An antibody Fv against a DUF7660 domain

A surface that mixes acidic, basic and aromatic side chains poses an awkward problem for a binder, which must complement each patch without bringing like charges together. Such a site, mostly helical with adjoining loops, was presented by a DUF7660 domain-containing protein from Gammaproteobacteria.

The target sequence: MERDVIRREVKSKDDFICFLTALMSDLQAHPDSWKNTDLTSFLRAMSSWVEDMGSFYLDESGNQKDITWQVFADMLSIARVYE

The starting Fv: VH: EVQLVQSGAEVKKPGASVKVSCKASGYTFTSYYIYWVRQAPGQGLEWIGEIDPGNGKTNFNEKFKSRATLTVDTSTSTAYLELSSLRSEDTAVYYCARGGNYGYWGQGTLVTVSS VL: DIQMTQSPSSLSASVGDRVTITCKASQNIYSNLAWFQQKPGKAPKGLIYSASFLLSGVPSRFSGSGSGTDFTLTISSLQPEDFATYYCQQLYSDEKTFGQGTKVEIK

Predicted structure:
Amino acid sequence: MERDVIRREVKSKDDFICFLTALMSDLQAHPDSWKNTDLTSFLRAMSSWVEDMGSFYLDESGNQKDITWQVFADMLSIARVYE
Amino acid sequence: EVQLVQSGAEVKKPGASVKVSCKASGYTFTSYYIYWVRQAPGQGLEWIGEIDPGNGKTNFNEKFKSRATLTVDTSTSTAYLELSSLRSEDTAVYYCARGGNYGYWGQGTLVTVSS
Amino acid sequence: DIQMTQSPSSLSASVGDRVTITCKASQNIYSNLAWFQQKPGKAPKGLIYSASFLLSGVPSRFSGSGSGTDFTLTISSLQPEDFATYYCQQLYSDEKTFGQGTKVEIK
Repeated sequence: MERDVIRREVKSKDDFICFLTALMSDLQAHPDSWKNTDLTSFLRAMSSWVEDMGSFYLDESGNQKDITWQVFADMLSIARVYE
Repeated sequence: EVQLVQSGAEVKKPGASVKVSCKASGYTFTSYYIYWVRQAPGQGLEWIGEIDPGNGKTNFNEKFKSRATLTVDTSTSTAYLELSSLRSEDTAVYYCARGGNYGYWGQGTLVTVSS
Repeated sequence: DIQMTQSPSSLSASVGDRVTITCKASQNIYSNLAWFQQKPGKAPKGLIYSASFLLSGVPSRFSGSGSGTDFTLTISSLQPEDFATYYCQQLYSDEKTFGQGTKVEIK
């Protein structure tokens, strides 16, 4: 059974709201699976992830792609553990 | 361009200590952990430990916990691994790597322990 | 600590072959697994983190899958430059253990 919220499909506003609810529940139920449990470390992790993976947000010409609900959800999911 | 540049090769006798440096550049040093990994000749990768340069927090492989010390100098963006009470089985290439996605590794430092 | 077991320990394959390497954790690590490639005399190179996310510059023939305890690295069509040793590493616990490695050799 898969619990990992990183693999959740998030295509709409409603999907994203459900994703956030699941993410909060995951922190409460499984805090030991999170490396970044305070706001400062979580935001640091998100920033670091975006710095490292900025090329995922560029097209073949180097222009910035739009940020989708899925991309935002992925950033949040990775921020739990990115060191 | 992120770079991790390690200190040069060392030859030590059993019982001695070694200190390997890892100078980081091209990114905000305090934003990412530094990981230390070693590889004995012909063997696999062995994780030694890690340090958060932002607050000094460390985690260690239990095997090394009593002999390994991890430190940083944020003014020079340099991380250090010190391994004491060396034995011949500590002969290995020692790597530093930046945390996050593990995309950035130092060139490795060969430490040879022989009598 | 968490034991990571790779299978096989070595394999021989031809250019163009589909290669599958597995990694099994002794307990649930969710998706907290990275894959590395290492050629003789070189530092390891990151391929995949968080089980399935390809690092920048890694060819699309590499893919990762799995969660929980069972993970797979797949090379869809082996190329000459892919002959190397591959390692998994769990990143779930504070003590971040590597698998023992899988050597991929030319047949």

Every structure and every effect on binding described here came from computation, not experiment. Numbering runs sequentially along each chain. Binder residues are marked VH or VL, and unmarked residues are the target's. Each mutant was compared with its parent, the best design up to that point.

The first mutant combined VH Y32K and G54L. VH Tyr32, in CDR-H1, had packed against Ser48 and Asp52 and hydrogen-bonded to Glu51 and the Ser48 backbone, while VH Gly54, in CDR-H2, had no steady contact. The edits raised predicted affinity, and this mutant became the parent. The lysine held on to Ser48 and formed salt bridges with Glu51 and Asp52, and the leucine lay against Arg44. Charge pairing and added packing could both have contributed.

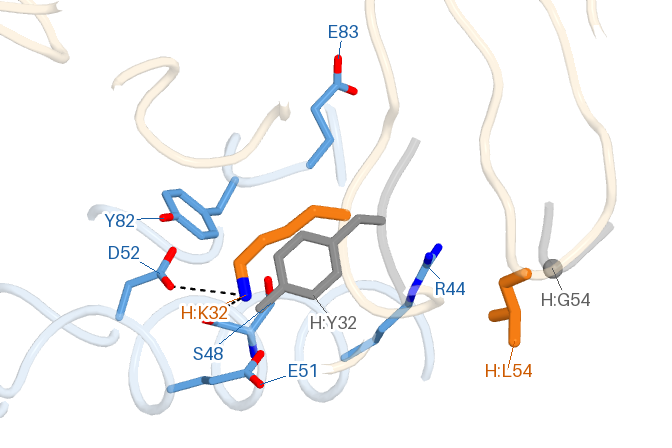
VH Y32K and G54L near Arg44, Ser48, Glu51 and Asp52, with old side chains gray, new ones orange and target residues blue. Only one of the repeated predictions is pictured each time, with dashes for its possible hydrogen bonds; some don't hold up in repeat predictions, and the text doesn't count them.

VH L54T and R98N were tried with VL S52K. VH Leu54 had rested on Arg44, VH Arg98 of CDR-H3 had paired with Asp52, and VL Ser52 had grazed Arg7. The mutant's predicted affinity decreased. Neither new VH residue made a steady contact, and the lysine brought positive charge close to Arg7. Lost packing, a lost salt bridge and repulsion were all plausible causes.

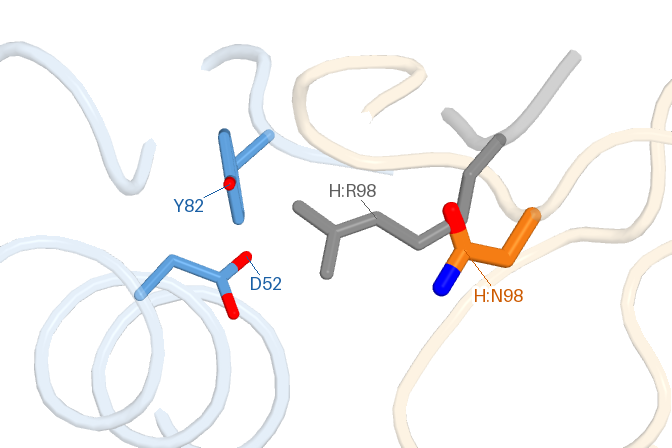
VH R98N with target Asp52 and Tyr82.

Another mutant carried VH D52Q with VL Y49V and S93F. VH Asp52 had formed a salt bridge with Arg44, the framework residue VL Tyr49 had packed against Tyr82, and VL Ser93 had only brushed Lys35. Set against the parent, it was a far weaker binder in the model. The neutral glutamine hardly reached Arg44, the valine lost contact, and the phenylalanine gained nothing. Giving up both an ion pair and aromatic packing probably accounted for the drop.

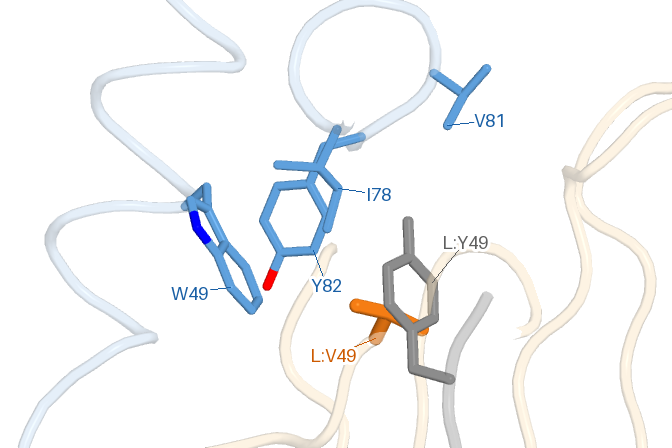
VL Y49V with target Trp49, Ile78, Val81 and Tyr82.

VH Y33G was paired with VL L55A. VH Tyr33 had packed against the C-terminal Glu83 and shared a backbone hydrogen bond with it, and VL Leu55 had leaned on Phe56. Predicted binding was impaired. Glycine kept the backbone bond, but both packing contacts disappeared, as did a salt bridge from VL Lys96 to Glu83. The backbone bond alone may have been too little to secure the target's terminus.

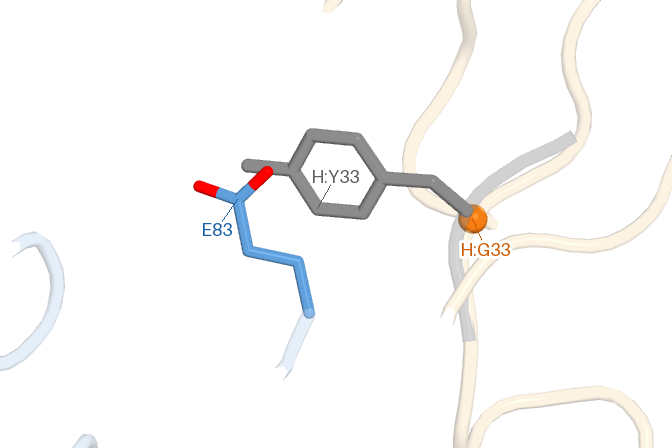
VH Y33G with target Glu83.

VH D52E and VL Y49R altered the salt-bridge partner of Arg44 and the ring beside Tyr82. They rendered the binder less potent by prediction. The pose shifted, with the glutamate still pairing with Arg44 and adding a hydrogen bond to Ser41, and the arginine packing against Trp49. Since the ion pair survived, the missing tyrosine was the likelier cause.

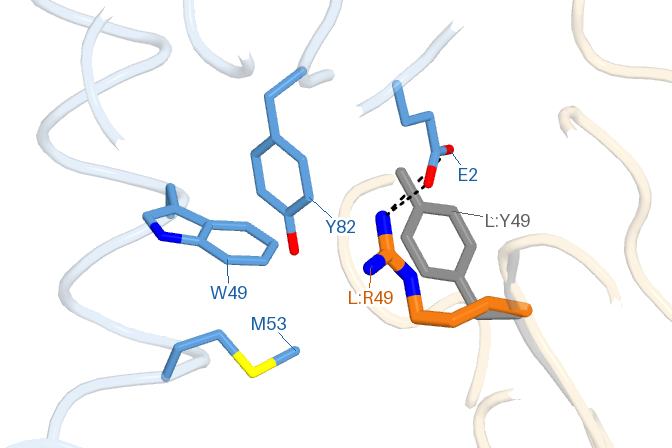
VL Y49R with target Glu2, Trp49, Met53 and Tyr82, the old binder superimposed on the new pose.

VH Y35K and Y102N replaced two tyrosines that had made only glancing contact with Glu83. These edits lowered computed affinity. Neither new residue engaged the target, and elsewhere VH Thr28 and Ser31 lost hydrogen bonds to Glu51 and Ser48, although other bonds formed. The direct contacts did not explain the result; the rings may have supported the binding loops.

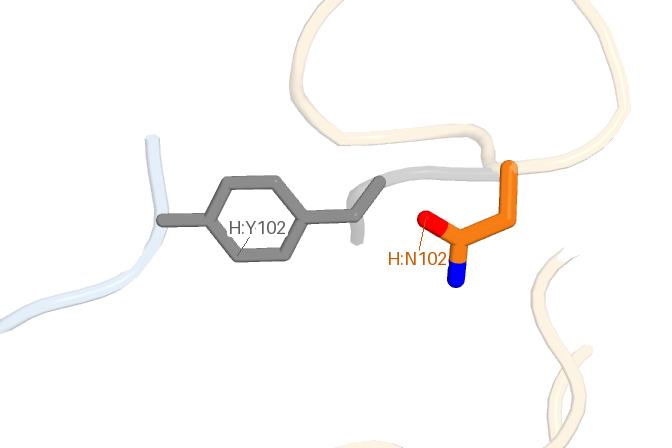
VH Y102N, the old binder superimposed on the new pose, with no target residue near enough to draw.

VH Y33E was combined with VL L54T. VH Tyr33 had held Glu83 through its ring and backbone, while VL Leu54 had scarcely met Phe56. The mutant's predicted affinity fell steeply. No reliable pose emerged, so new contacts could not be assigned. A carboxylate in place of the ring would plausibly have repelled Glu83, which already lay near VH Glu50.

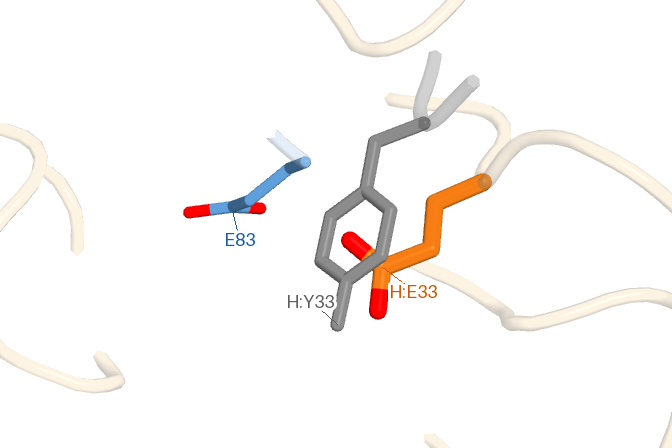
VH Y33E with target Glu83.

VH D52E returned alongside VH L54I, changing both the salt bridge and the packing at Arg44. This mutant was modelled as about equivalent to the parent, which was retained. In a shifted pose, the glutamate engaged Arg44 and Ser41, and the isoleucine packed against Thr40 and Arg44. Hydrogen bonds lost by VH Thr28 and Thr30 may have offset these gains. The tolerance of glutamate here strengthened the case against VL Y49R.

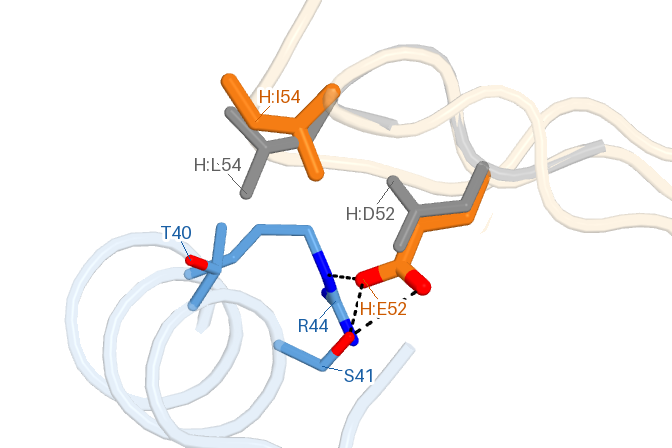
VH D52E and L54I with target Thr40, Ser41 and Arg44, the old binder superimposed on the new pose.

VH K32Y and N101S were joined by VL S31D. VH Lys32 had bridged Glu51 and Asp52, the backbone of VH Asn101 had hydrogen-bonded to Tyr82, and VL Ser31, in CDR-L1, had hydrogen-bonded to Asp4. Computed binding was impaired. The restored tyrosine offered hydrogen bonds in place of salt bridges, and the new serine largely withdrew from Tyr82. These losses apparently outweighed the aspartate's new salt bridges with Arg3 and Arg80.

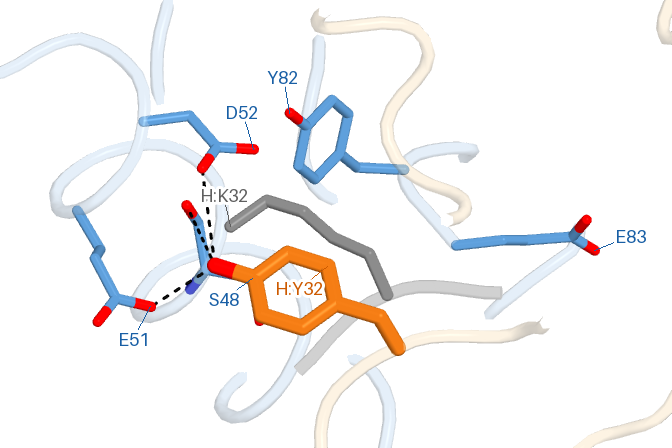
VH K32Y with target Ser48, Glu51, Asp52, Tyr82 and Glu83.

VH L54R and VL Y49E put charges where the parent had packed against Arg44 and Tyr82, respectively. They left the binder far less potent in the prediction. The model found no trustworthy pose. Arginine beside Arg44 could have been repulsive, and glutamate would have been costly to bury among aromatic and aliphatic side chains.

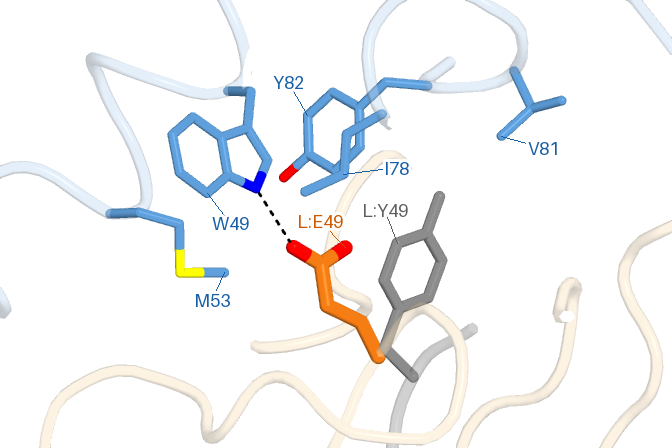
VL Y49E with target Trp49, Met53, Ile78, Val81 and Tyr82.

VL S31D was then tried with VL L55N, at the serine bonded to Asp4 and the leucine lying against Phe56. The edits raised predicted affinity, and both passed into a new parent. The aspartate again paired with Arg3 and Arg80, while the asparagine made no steady contact. VH Asn101 also gained packing against Tyr82. The salt bridges were the likeliest benefit. Because the leucine and the VL Lys96 bridge to Glu83 were both lost here too, the earlier setback with VH Y33G and VL L55A more probably reflected the missing ring.

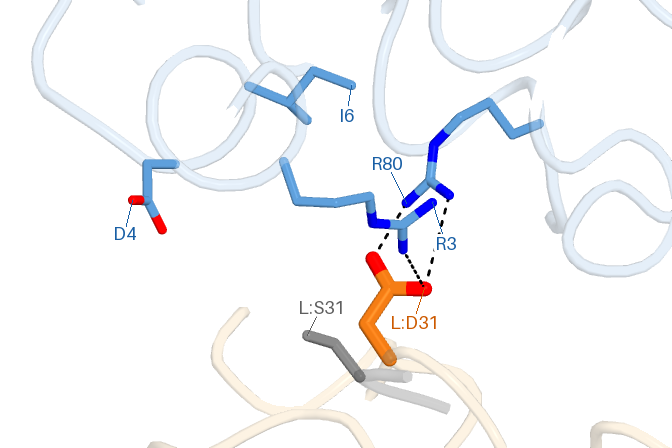
VL S31D with target Arg3, Asp4, Ile6 and Arg80.

VH S31Y accompanied VL D31K. VH Ser31 had hydrogen-bonded to Glu51 and, through its backbone, to Ser48, and VL Asp31 had paired with Arg3 and Arg80. The mutant's computed affinity decreased. The tyrosine spread over Arg44, Ser47 and Ser48 but gave up the Glu51 bond, and the lysine turned to Asp4 and Ile6. Despite finding an acidic partner, lysine probably suited this arginine-flanked spot less well.

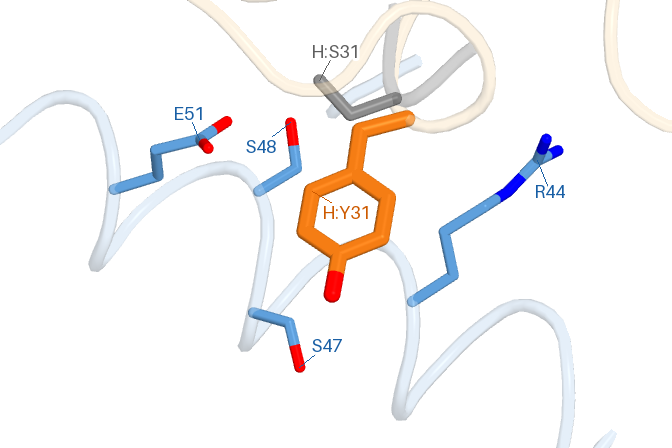
VH S31Y with target Arg44, Ser47, Ser48 and Glu51.

VH G100R was combined with VL Y30A. VH Gly100 had lightly touched Tyr82 and Glu83, whereas VL Tyr30 had packed against Arg3, His30, Asp32 and Ser33 and hydrogen-bonded to Asp32. The mutant was predicted to be a far weaker binder than the parent. The arginine paired with Glu83 and packed along the terminal residues, but it approached Lys35, and VH Asn101 lost its backbone bond to Tyr82. The alanine made no steady contact. Crowding at one position and an emptied contact patch at the other may both have mattered.

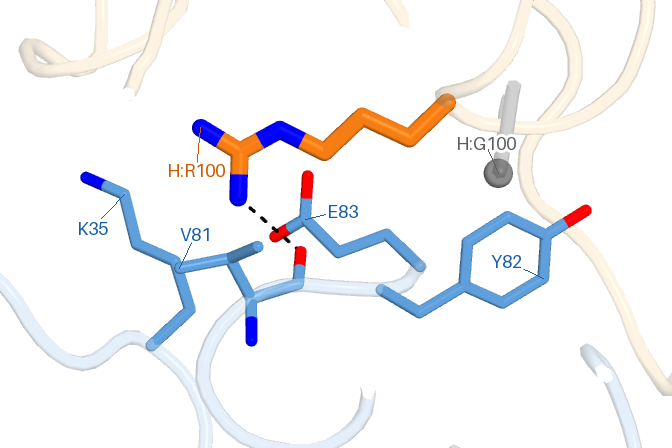
VH G100R with target Lys35, Val81, Tyr82 and Glu83.

VH R98K was tried with VL D31E and N32D. VH Arg98 had paired with Asp52, VL Asp31 with Arg3 and Arg80, and VL Asn32 had hydrogen-bonded to the Ser33 backbone. Predicted binding improved, and all three edits were carried forward. The lysine kept the Asp52 bridge, the glutamate kept Arg3 and traded Arg80 for packing against Ile6, and the aspartate sat loosely near Ser33, Lys35 and Val81. VH Lys32 also gained packing against Asp52. Better packing or extra negative charge near Lys35 may have helped, but the contacts gave no clear answer.

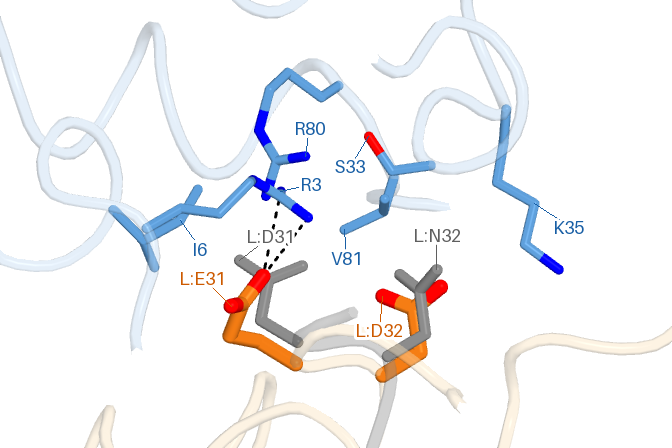
VL D31E and N32D with target Arg3, Ile6, Ser33, Lys35, Arg80 and Val81.

VH G100N and N101H were combined with VL F53L. VH Gly100 had skirted Tyr82 and Glu83, VH Asn101 had held Tyr82 by hydrogen bonds and packing, and VL Phe53 had lain against Arg7, Asp74 and Ile78. The edits rendered the binder much less potent in the model. The new asparagine bonded to Glu83, but the histidine kept only the packing against Tyr82, and the leucine barely reached Ile78. Bonds from VH Lys32 and Tyr33 to the target backbone also vanished, suggesting that a bulkier CDR-H3 had unsettled its neighbors.

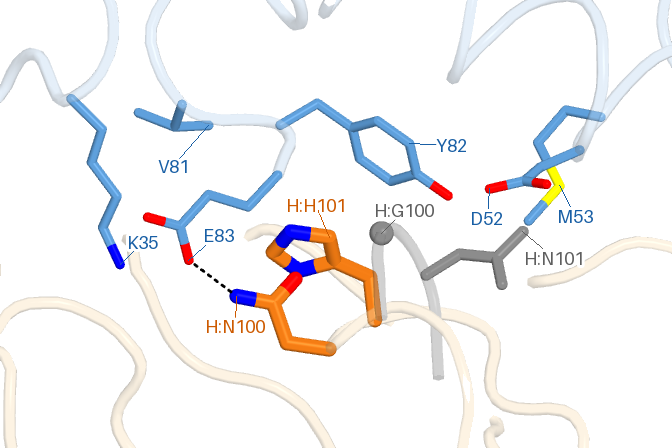
VH G100N and N101H with target Lys35, Asp52, Met53, Val81, Tyr82 and Glu83.

The best design differed from the start by VH Y32K, G54L and R98K and VL S31E, N32D and L55N. Its interface was modelled with confidence, and it was predicted to bind far better than the starting Fv.

Its sequence: VH: EVQLVQSGAEVKKPGASVKVSCKASGYTFTSKYIYWVRQAPGQGLEWIGEIDPLNGKTNFNEKFKSRATLTVDTSTSTAYLELSSLRSEDTAVYYCAKGGNYGYWGQGTLVTVSS VL: DIQMTQSPSSLSASVGDRVTITCKASQNIYEDLAWFQQKPGKAPKGLIYSASFLNSGVPSRFSGSGSGTDFTLTISSLQPEDFATYYCQQLYSDEKTFGQGTKVEIK

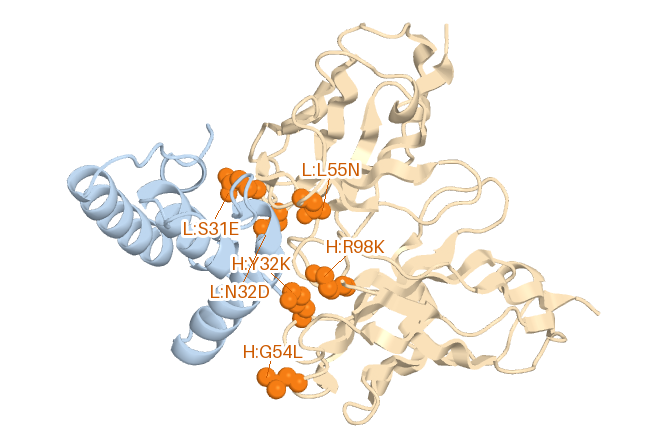
The final complex, with the target pale blue, the binder pale orange and side chains that differ from the start as orange spheres.

Since edits always came in groups, the preference at each position remained an inference. The predictions favored charges matched to each patch: cations at VH 32 and 98 for Glu51 and Asp52, an acid at VH 52 for Arg44, and an acid at VL 31 for Arg3. They favored leucine or isoleucine at VH 54 against Arg44, glycine at VH 100, and asparagine at VH 101 to bond with Tyr82. Aromatic rings appeared to carry much of the packing, with VH Tyr33 on Glu83, VL Tyr30 across His30, Asp32 and Ser33, VL Tyr49 among Trp49, Ile78 and Tyr82, and VL Phe53 against Arg7, Asp74 and Ile78. The predictions disfavored shrinking those rings or replacing them with charges, placing cations beside the target's arginines, and crowding CDR-H3 against the C-terminus.